A lone tryptophan marks the binding site on this target, a co-chaperone DjlA N-terminal domain-containing protein from Rhodobacterales. Beside it runs a helical surface of alanines, valines and leucines, bordered by charged residues.

Target sequence: MFSELLTRLTQPRPLPLPDTDARLALAALLVRVAKSDNNFAFEEVRQIDRILAERYGLSPVAAAKLRAQAQKMEPQAPATADFARSVKAAVPYADRSAVVAALWSVIVSDGAEKPEEAVVLAEIAGVLGVSTEDLEKG

Starting minibinder, 82 residues: MSRREVLRLAERRVERAARRLVRRGLLDSPSATEAFYEAVEEFIRDMAREVGREEAREIVSEDYFELALKFFKIVAEGRERQ

Predicted starting complex, target first:
């Protein structure tokens, strides 16, 4: 399972994560945002996969595998604010900022009909310290 | 009243609501989320006489994520302060 990664993410002073673990942790936050309105739809799955593939240079199959691993890990992750705080300590700003910006662009384009996802993402971004200015740059 | 002025007032409203939560120690996610929604709806109601309820809602909706981000930045800082 993911117990070693989850243990590292709950450490008060986490060590640097390998890139694959950092990607998994960020993917799990995206899944949590998408599940926040109890409507984890095919369109959100497709968008998460596209974001991961574009951000990390993954094939469609590799992106889907990463998202599937994130879906398995996400229910075992700590409460959202604590989880995001641990990710902030373990993940470089550029990765945090880019993934939040990508999901924001999906939420905005898919409509104001998902205010719960926007609020959850805003809470995560606030904990991660991602600035409005960096999100506007895209 | 211009769109930019309405947004500035909305920002101040959500920031004030966030600071109130920090003072009260009500920093859990459900309490913060409820306070954000309440602050936005109270703001829209208050702006009904200035620009109309539908116009205020449209303006706020266009920048909804940015307002939420300003709110939750303050909440997150309060969580760290203890």
């Amino acid at each position: 399972m993911f117990s070693e990664l989850l243990t590292r993410l709950t450490q008060p002073r986490p060590l640097p994560l390998p890139d694959t673990d950092a990607r998994l942790a960020l993917a799990a936050l995206l899944v949590r945002v998408a599940k926040s309105d109890n409507n984890f739809a095919f369109e959100e799955v497709r968008q998460i996969d596209r974001i991961l593939a574009e951000r990390y240079g993954l094939s469609p199959v590799a992106a889907a595998k990463l998202r599937a691993q994130a879906q398995k890990m996400e229910p075992q992750a700590p409460a959202t604010a604590d989880f995001a705080r641990s990710v902030k300590a373990a993940v470089p700003y550029a990765d945090r900022s880019a993934v939040v910006a990508a999901l924001w662009s999906v939420i905005v384009s898919d409509g104001a009909e998902k205010p719960e996802e926007a609020v959850v993402l805003a809470e995560i971004a606030g904990v991660l310290g991602v600035s409005t200015e960096d999100l506007e740059k895209g | 009243m211009s769109r930019r002025e309405v947004l500035r007032l909305a920002e101040r409203r959500v920031e004030r609501a966030a600071r109130r939560l920090v003072r009260r120690g009500l920093l859990d996610s459900p309490s913060a989320t409820e306070a954000f929604y309440e602050a936005v709806e109270e703001f829209i109601r208050d702006m009904a006489r200035e620009v109309g309820r539908e116009e205020a809602r449209e303006i706020v909706s266009e920048d909804y994520f940015e307002l939420a981000l300003k709110f939750f930045k303050i909440v997150a800082e309060g969580r760290e302060r203890q």

Nothing here has been measured; the structures and all effects on binding are a model's predictions.

The starting design is the first baseline. Its third helix sets F65 against target W104 and its nonpolar neighbours, with L69, F72 and A76 following along the same face. From the second helix, F36 and Y37 meet target V119, while S29 hydrogen-bonds to target E123.

## Mutant 1

Y37->T/F72->Y is predicted to bind far more weakly. In the baseline both rings rest on target V119, and F72 also covers target A122 and E123. The mutant cannot be placed reliably. The lost ring at 37, the added hydroxyl at 72, or both may be responsible.

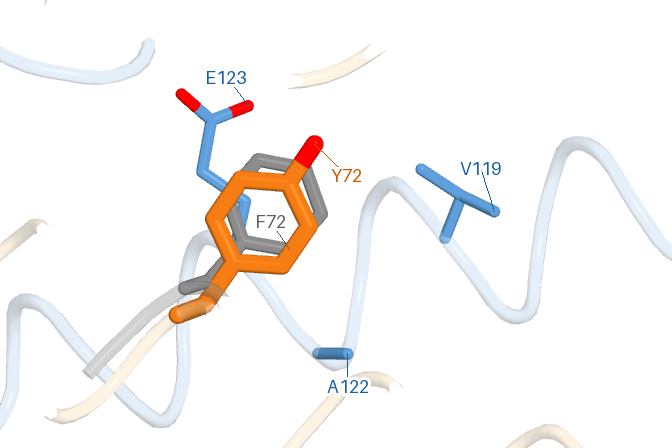
F72->Y beside target V119, A122 and E123, with the old side chain in gray, the new one in orange and target residues in blue. Dashes in these pictures mark polar contacts in a single prediction; the discussion ignores those that don't recur across predictions.

## Mutant 2

Y64->D/F65->Y underperforms badly in silico. Binder Y64 ordinarily lies against target P115 and V119, and F65 among target W104, A118, L121, A122 and L135. No dependable complex emerges, perhaps because a charge and a hydroxyl are costly to strip of water on so nonpolar a patch.

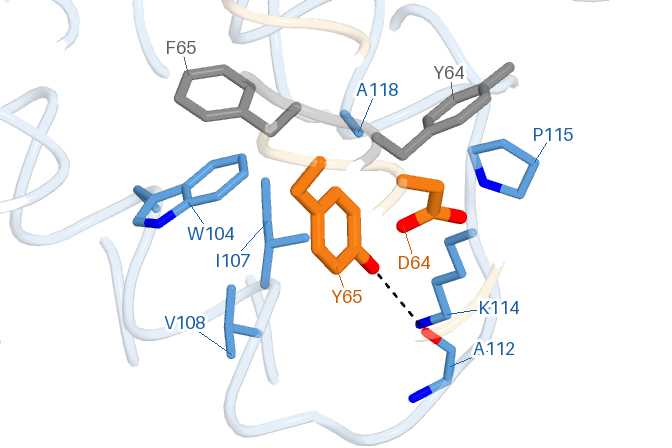
Y64->D/F65->Y with target W104, I107, V108, P115 and A118.

## Mutant 3

Y64->V/F72->L is a much poorer predicted binder. Both third-helix rings touch target V119 in the baseline, and both give way to smaller aliphatic groups. The binder's position becomes uncertain, suggesting that hydrophobicity alone is insufficient at one or both sites.

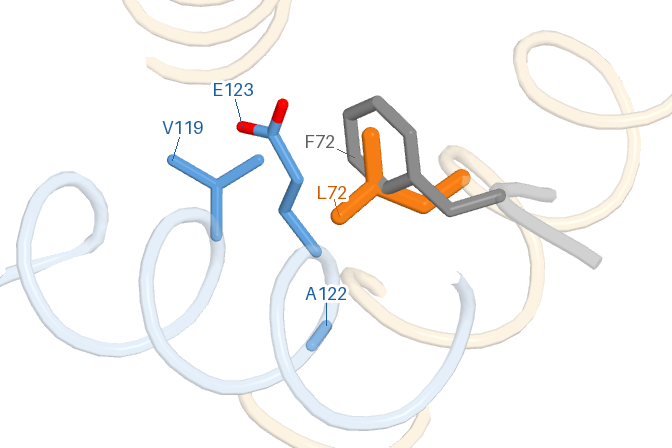
F72->L beside target V119, A122 and E123.

## Mutant 4

With T33->S/F65->Y, the design is expected to be a far weaker binder. T33, on the binder's second helix, only grazes target V119, whereas F65 is surrounded by nonpolar groups. The mutant has no well-defined placement. The tyrosine hydroxyl, shared with mutant 2, is the likelier cause, though neither mutant isolates it.

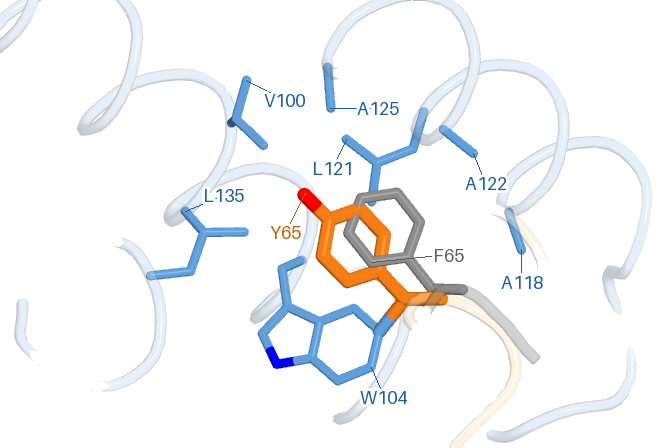
F65->Y among target W104, A118, L121, A122 and L135.

## Mutant 5

A76->G is predicted to bind much more weakly. The alanine's methyl group meets target V127, and without it the model finds no convincing complex. Glycine may both leave a gap and loosen the binder's third helix.

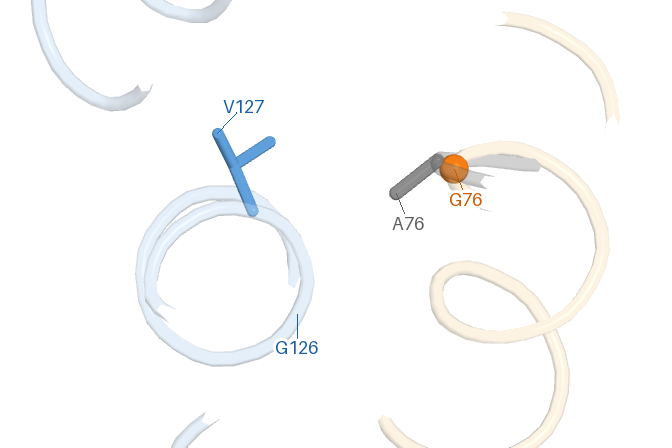
A76->G opposite target G126 and V127.

## Mutant 6

F72->L on its own underperforms by a wide margin in silico. Phenylalanine spreads a flat face over target V119, A122 and E123, which branched leucine probably cannot match. This substitution is enough to leave the binding mode unresolved, even with binder Y64 intact.

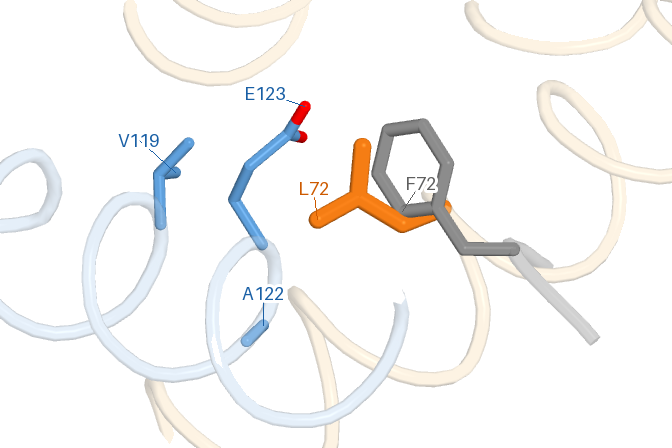
F72->L with target V119, A122 and E123.

## Mutant 7

A68->D makes a far poorer predicted binder. This third-helix alanine only brushes target A122, yet aspartate leaves no trustworthy placement. A larger, charged group presumably finds neither room nor a polar partner there.

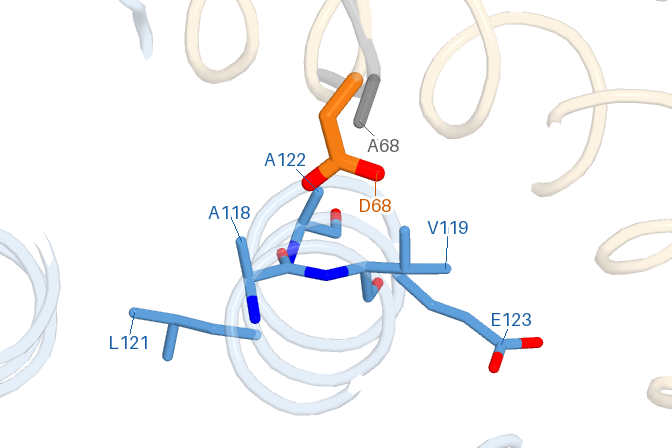
A68->D, overlaid on the baseline pose, near target A118, V119, L121, A122 and E123.

## Mutant 8

F72->T is expected to be a much weaker binder. Threonine is probably too short and polar to replace the ring across target V119, A122 and E123, and its beta branch suits helices poorly. Its own contacts cannot be assigned reliably.

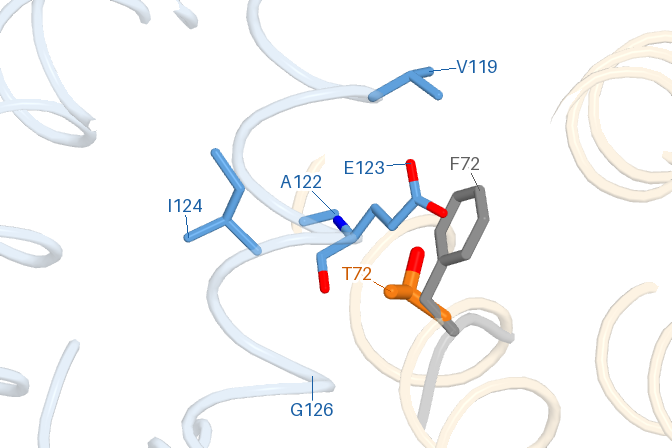
F72->T, superposed on the baseline pose, near target V119, A122, E123, I124 and G126.

## Mutant 9

T33->E/F36->L is predicted to bind far more weakly. Both second-helix positions face target V119, T33 only marginally, and the mutant's orientation is unclear. Less ring surface on the valine, or a new negative charge near target E123, could account for this.

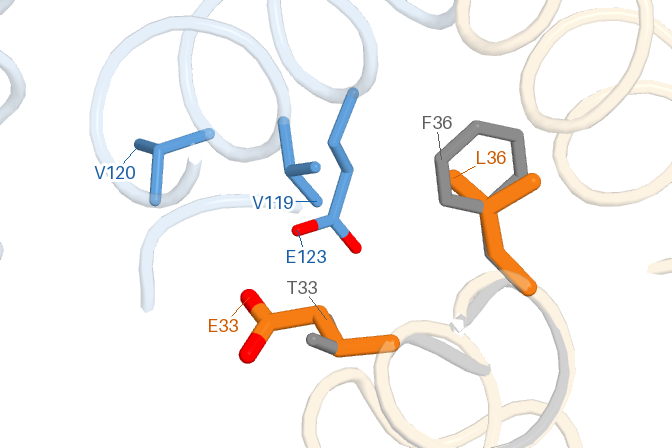
T33->E/F36->L, laid onto the baseline pose, with target V119, V120 and E123.

## Mutant 10

A68->L underperforms severely in silico. Enlarging alanine's glancing contact with target A122 yields no credible complex. Since nonpolar leucine fares badly as aspartate does, size appears to be a limit here.

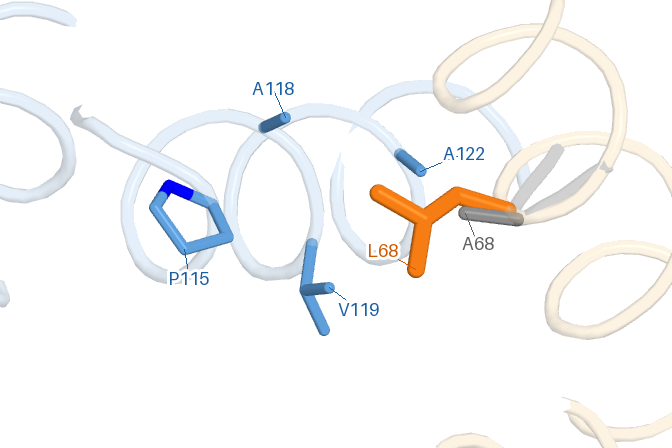
A68->L, overlaid on the baseline pose, near target P115, A118, V119 and A122.

## Mutant 11

F72->W is a much poorer predicted binder. Tryptophan is still aromatic, but the fit over target V119, A122 and E123 is no longer predicted with confidence. With smaller and larger replacements both disfavored, this spot seems to select phenylalanine's particular shape.

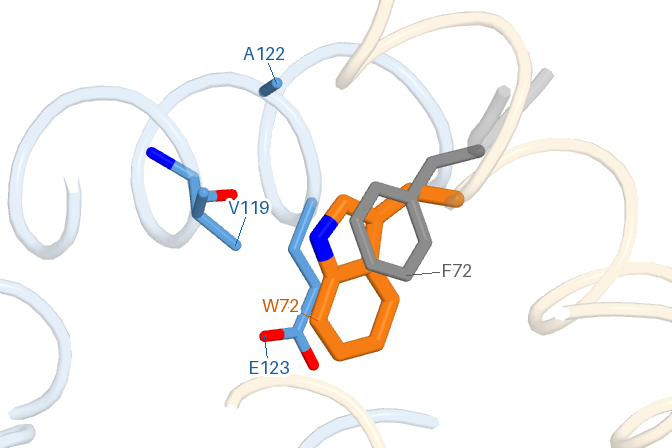
F72->W beside target V119, A122 and E123.

## Mutant 12

D63->N is predicted to bind more tightly, and replaces the starting design as the baseline. Neither side chain at this third-helix position keeps a persistent contact with the target, so contacts do not explain the gain. Removing a negative charge might ease the approach to a site bordered by glutamates.

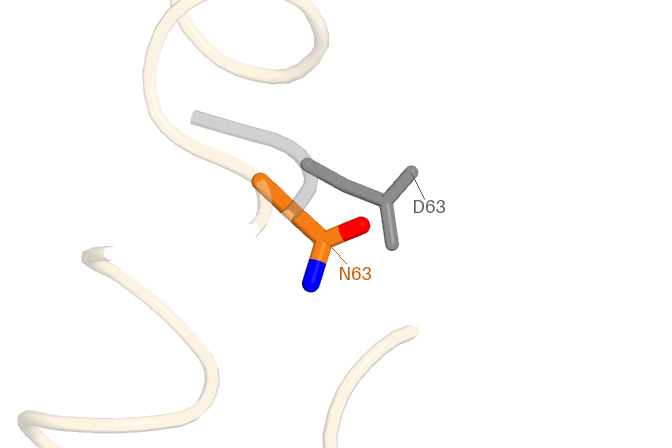
D63->N, with no target residue near enough to be drawn.

## Mutant 13

Added to the new baseline, F36->L/A68->L is expected to give a far weaker binder. It removes a ring from target V119 and adds bulk beside target A122, leaving the complex ill-defined. A68->L was damaging alone, so the share due to F36->L is unknown.

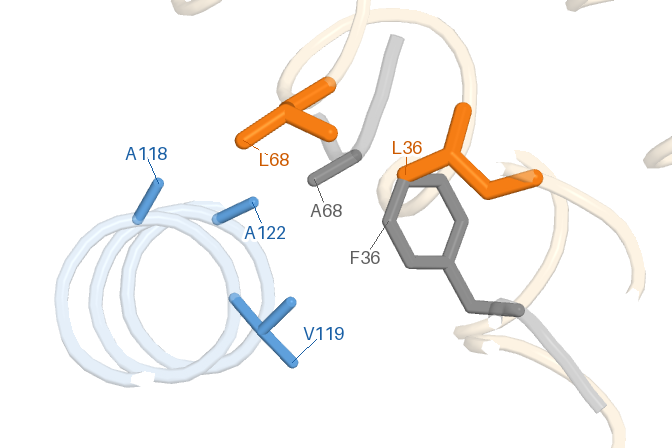
F36->L/A68->L near target A118, V119 and A122.

## Mutant 14

Y37->W/R79->Y outperforms the baseline in silico, and both substitutions are carried forward. Binder W37 keeps the contact with target V119, using a larger ring. On the third helix, position 79 trades a salt bridge with target E123 for packing against target R85, plausibly because an aromatic ring is a better neighbour for arginine than another positive charge.

Elsewhere, binder A68 settles against target V119 and binder K73 hydrogen-bonds to the backbone of target V130, while binder Y64 and L69 let go of target V119 and T132, respectively. The gain cannot be assigned to either substitution alone.

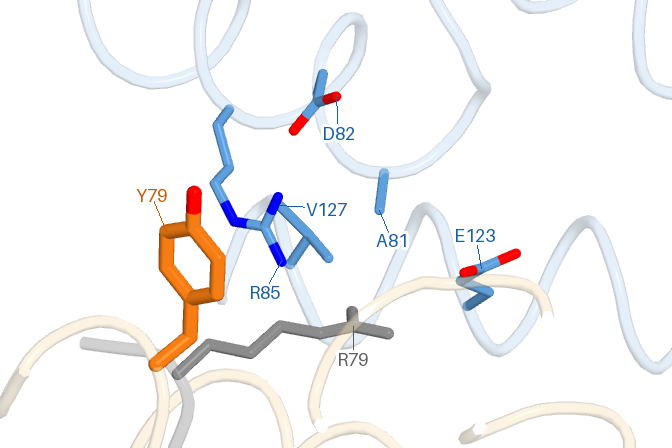
R79->Y among target A81, D82, R85, E123 and V127.

## Mutant 15

L27->G/A68->V is predicted to bind much more weakly. Loop position 27 has no lasting target contact before or after. V68 still meets target V119, but the binder shifts: its T33 gains target V119 and E123, and its W37 reaches target E116. Meanwhile its S29 loses the hydrogen bond to target E123, and its F65 leaves target L121 and A122. Valine may act as a wedge, consistent with the other enlargements at 68, although a looser loop could contribute.

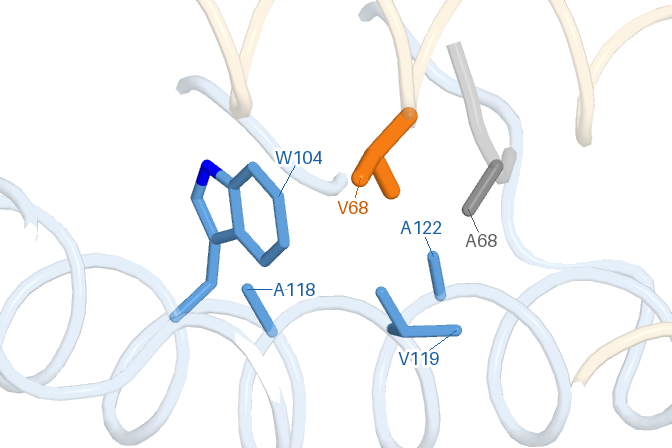
A68->V near target W104, A118, V119 and A122.

## Mutant 16

F65->M is a better predicted binder and becomes the baseline. Methionine retains target W104 and A118 but exchanges L121, A122 and L135 for I107 and V108. Binder L69 picks up target W104 and L135, while binder F72 loses target A122. A flexible, nonpolar chain may follow the surface around the tryptophan better than a rigid ring, and leave room for L69.

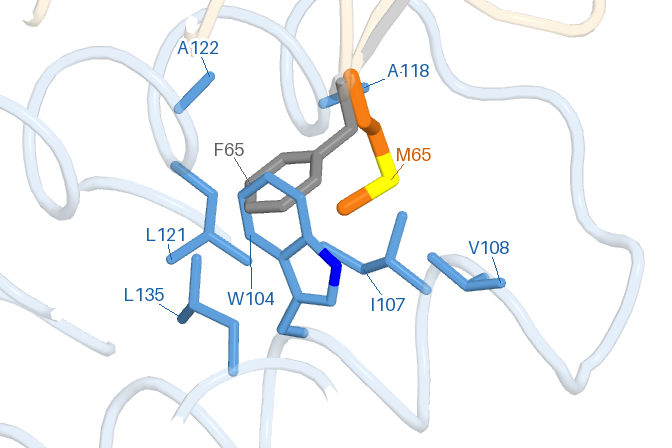
F65->M among target W104, I107, V108, A118, L121, A122 and L135.

## Mutant 17

Y64->F/E66->R performs about level with the baseline in silico and is not retained. Binder F64 adds target A118 and V119 to the existing contact with P115, while position 66 makes no stable contact with either charge. Binder M65, L69 and F72 gain target L121, T132 and A122, respectively, and binder A68 loses target V119. The broader packing brings no evident benefit, and the contacts do not show why.

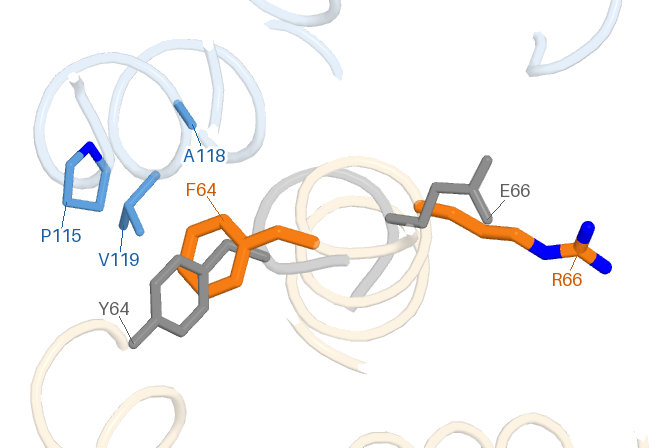
Y64->F/E66->R with target P115, A118 and V119.

## The resulting design

The best design is mutant 16, which carries Y37->W/D63->N/F65->M/R79->Y. It is predicted to bind far more tightly than the start, through a confidently modelled interface.

Final sequence: MSRREVLRLAERRVERAARRLVRRGLLDSPSATEAFWEAVEEFIRDMAREVGREEAREIVSENYMELALKFFKIVAEGYERQ

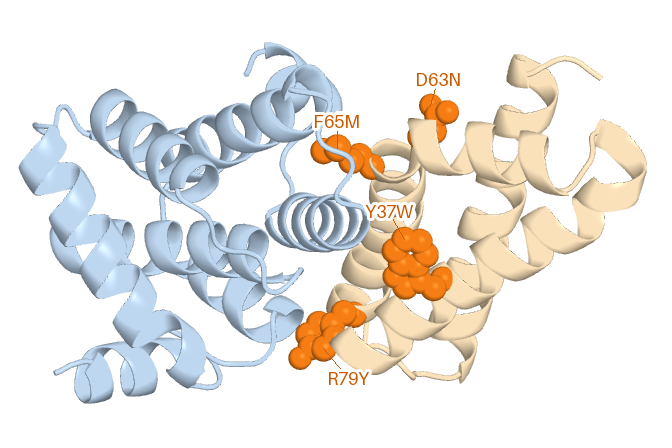
The whole final complex, with the target in pale blue, the binder in pale orange and side chains that differ from the start as orange spheres.

The predictions favor a closely fitted nonpolar face. Around target W104, they prefer flexible methionine at binder position 65, supported by L69. Around target V119, they favor phenylalanine at 72 and a small alanine at 68, with the binder's F36 and W37 rings alongside and its Y64 on target P115. Phenylalanine also appears tolerable at 64. Binder A76 supplies a methyl group to target V127.

Polar contacts complete the modelled interface: binder S29 with target E123, binder K73 with the backbone of target V130, and binder E80 with target K88, though none of these binder residues is tested by substitution. Asparagine is favored over aspartate at binder position 63, and tyrosine at 79, against target R85, is favored in combination with W37.

The predictions argue most clearly against replacing binder F72, enlarging A68 or trimming A76 to glycine. Less certainly, because the evidence comes from paired substitutions, they disfavor tyrosine at 65 and the loss of the rings at 36, 37 and 64.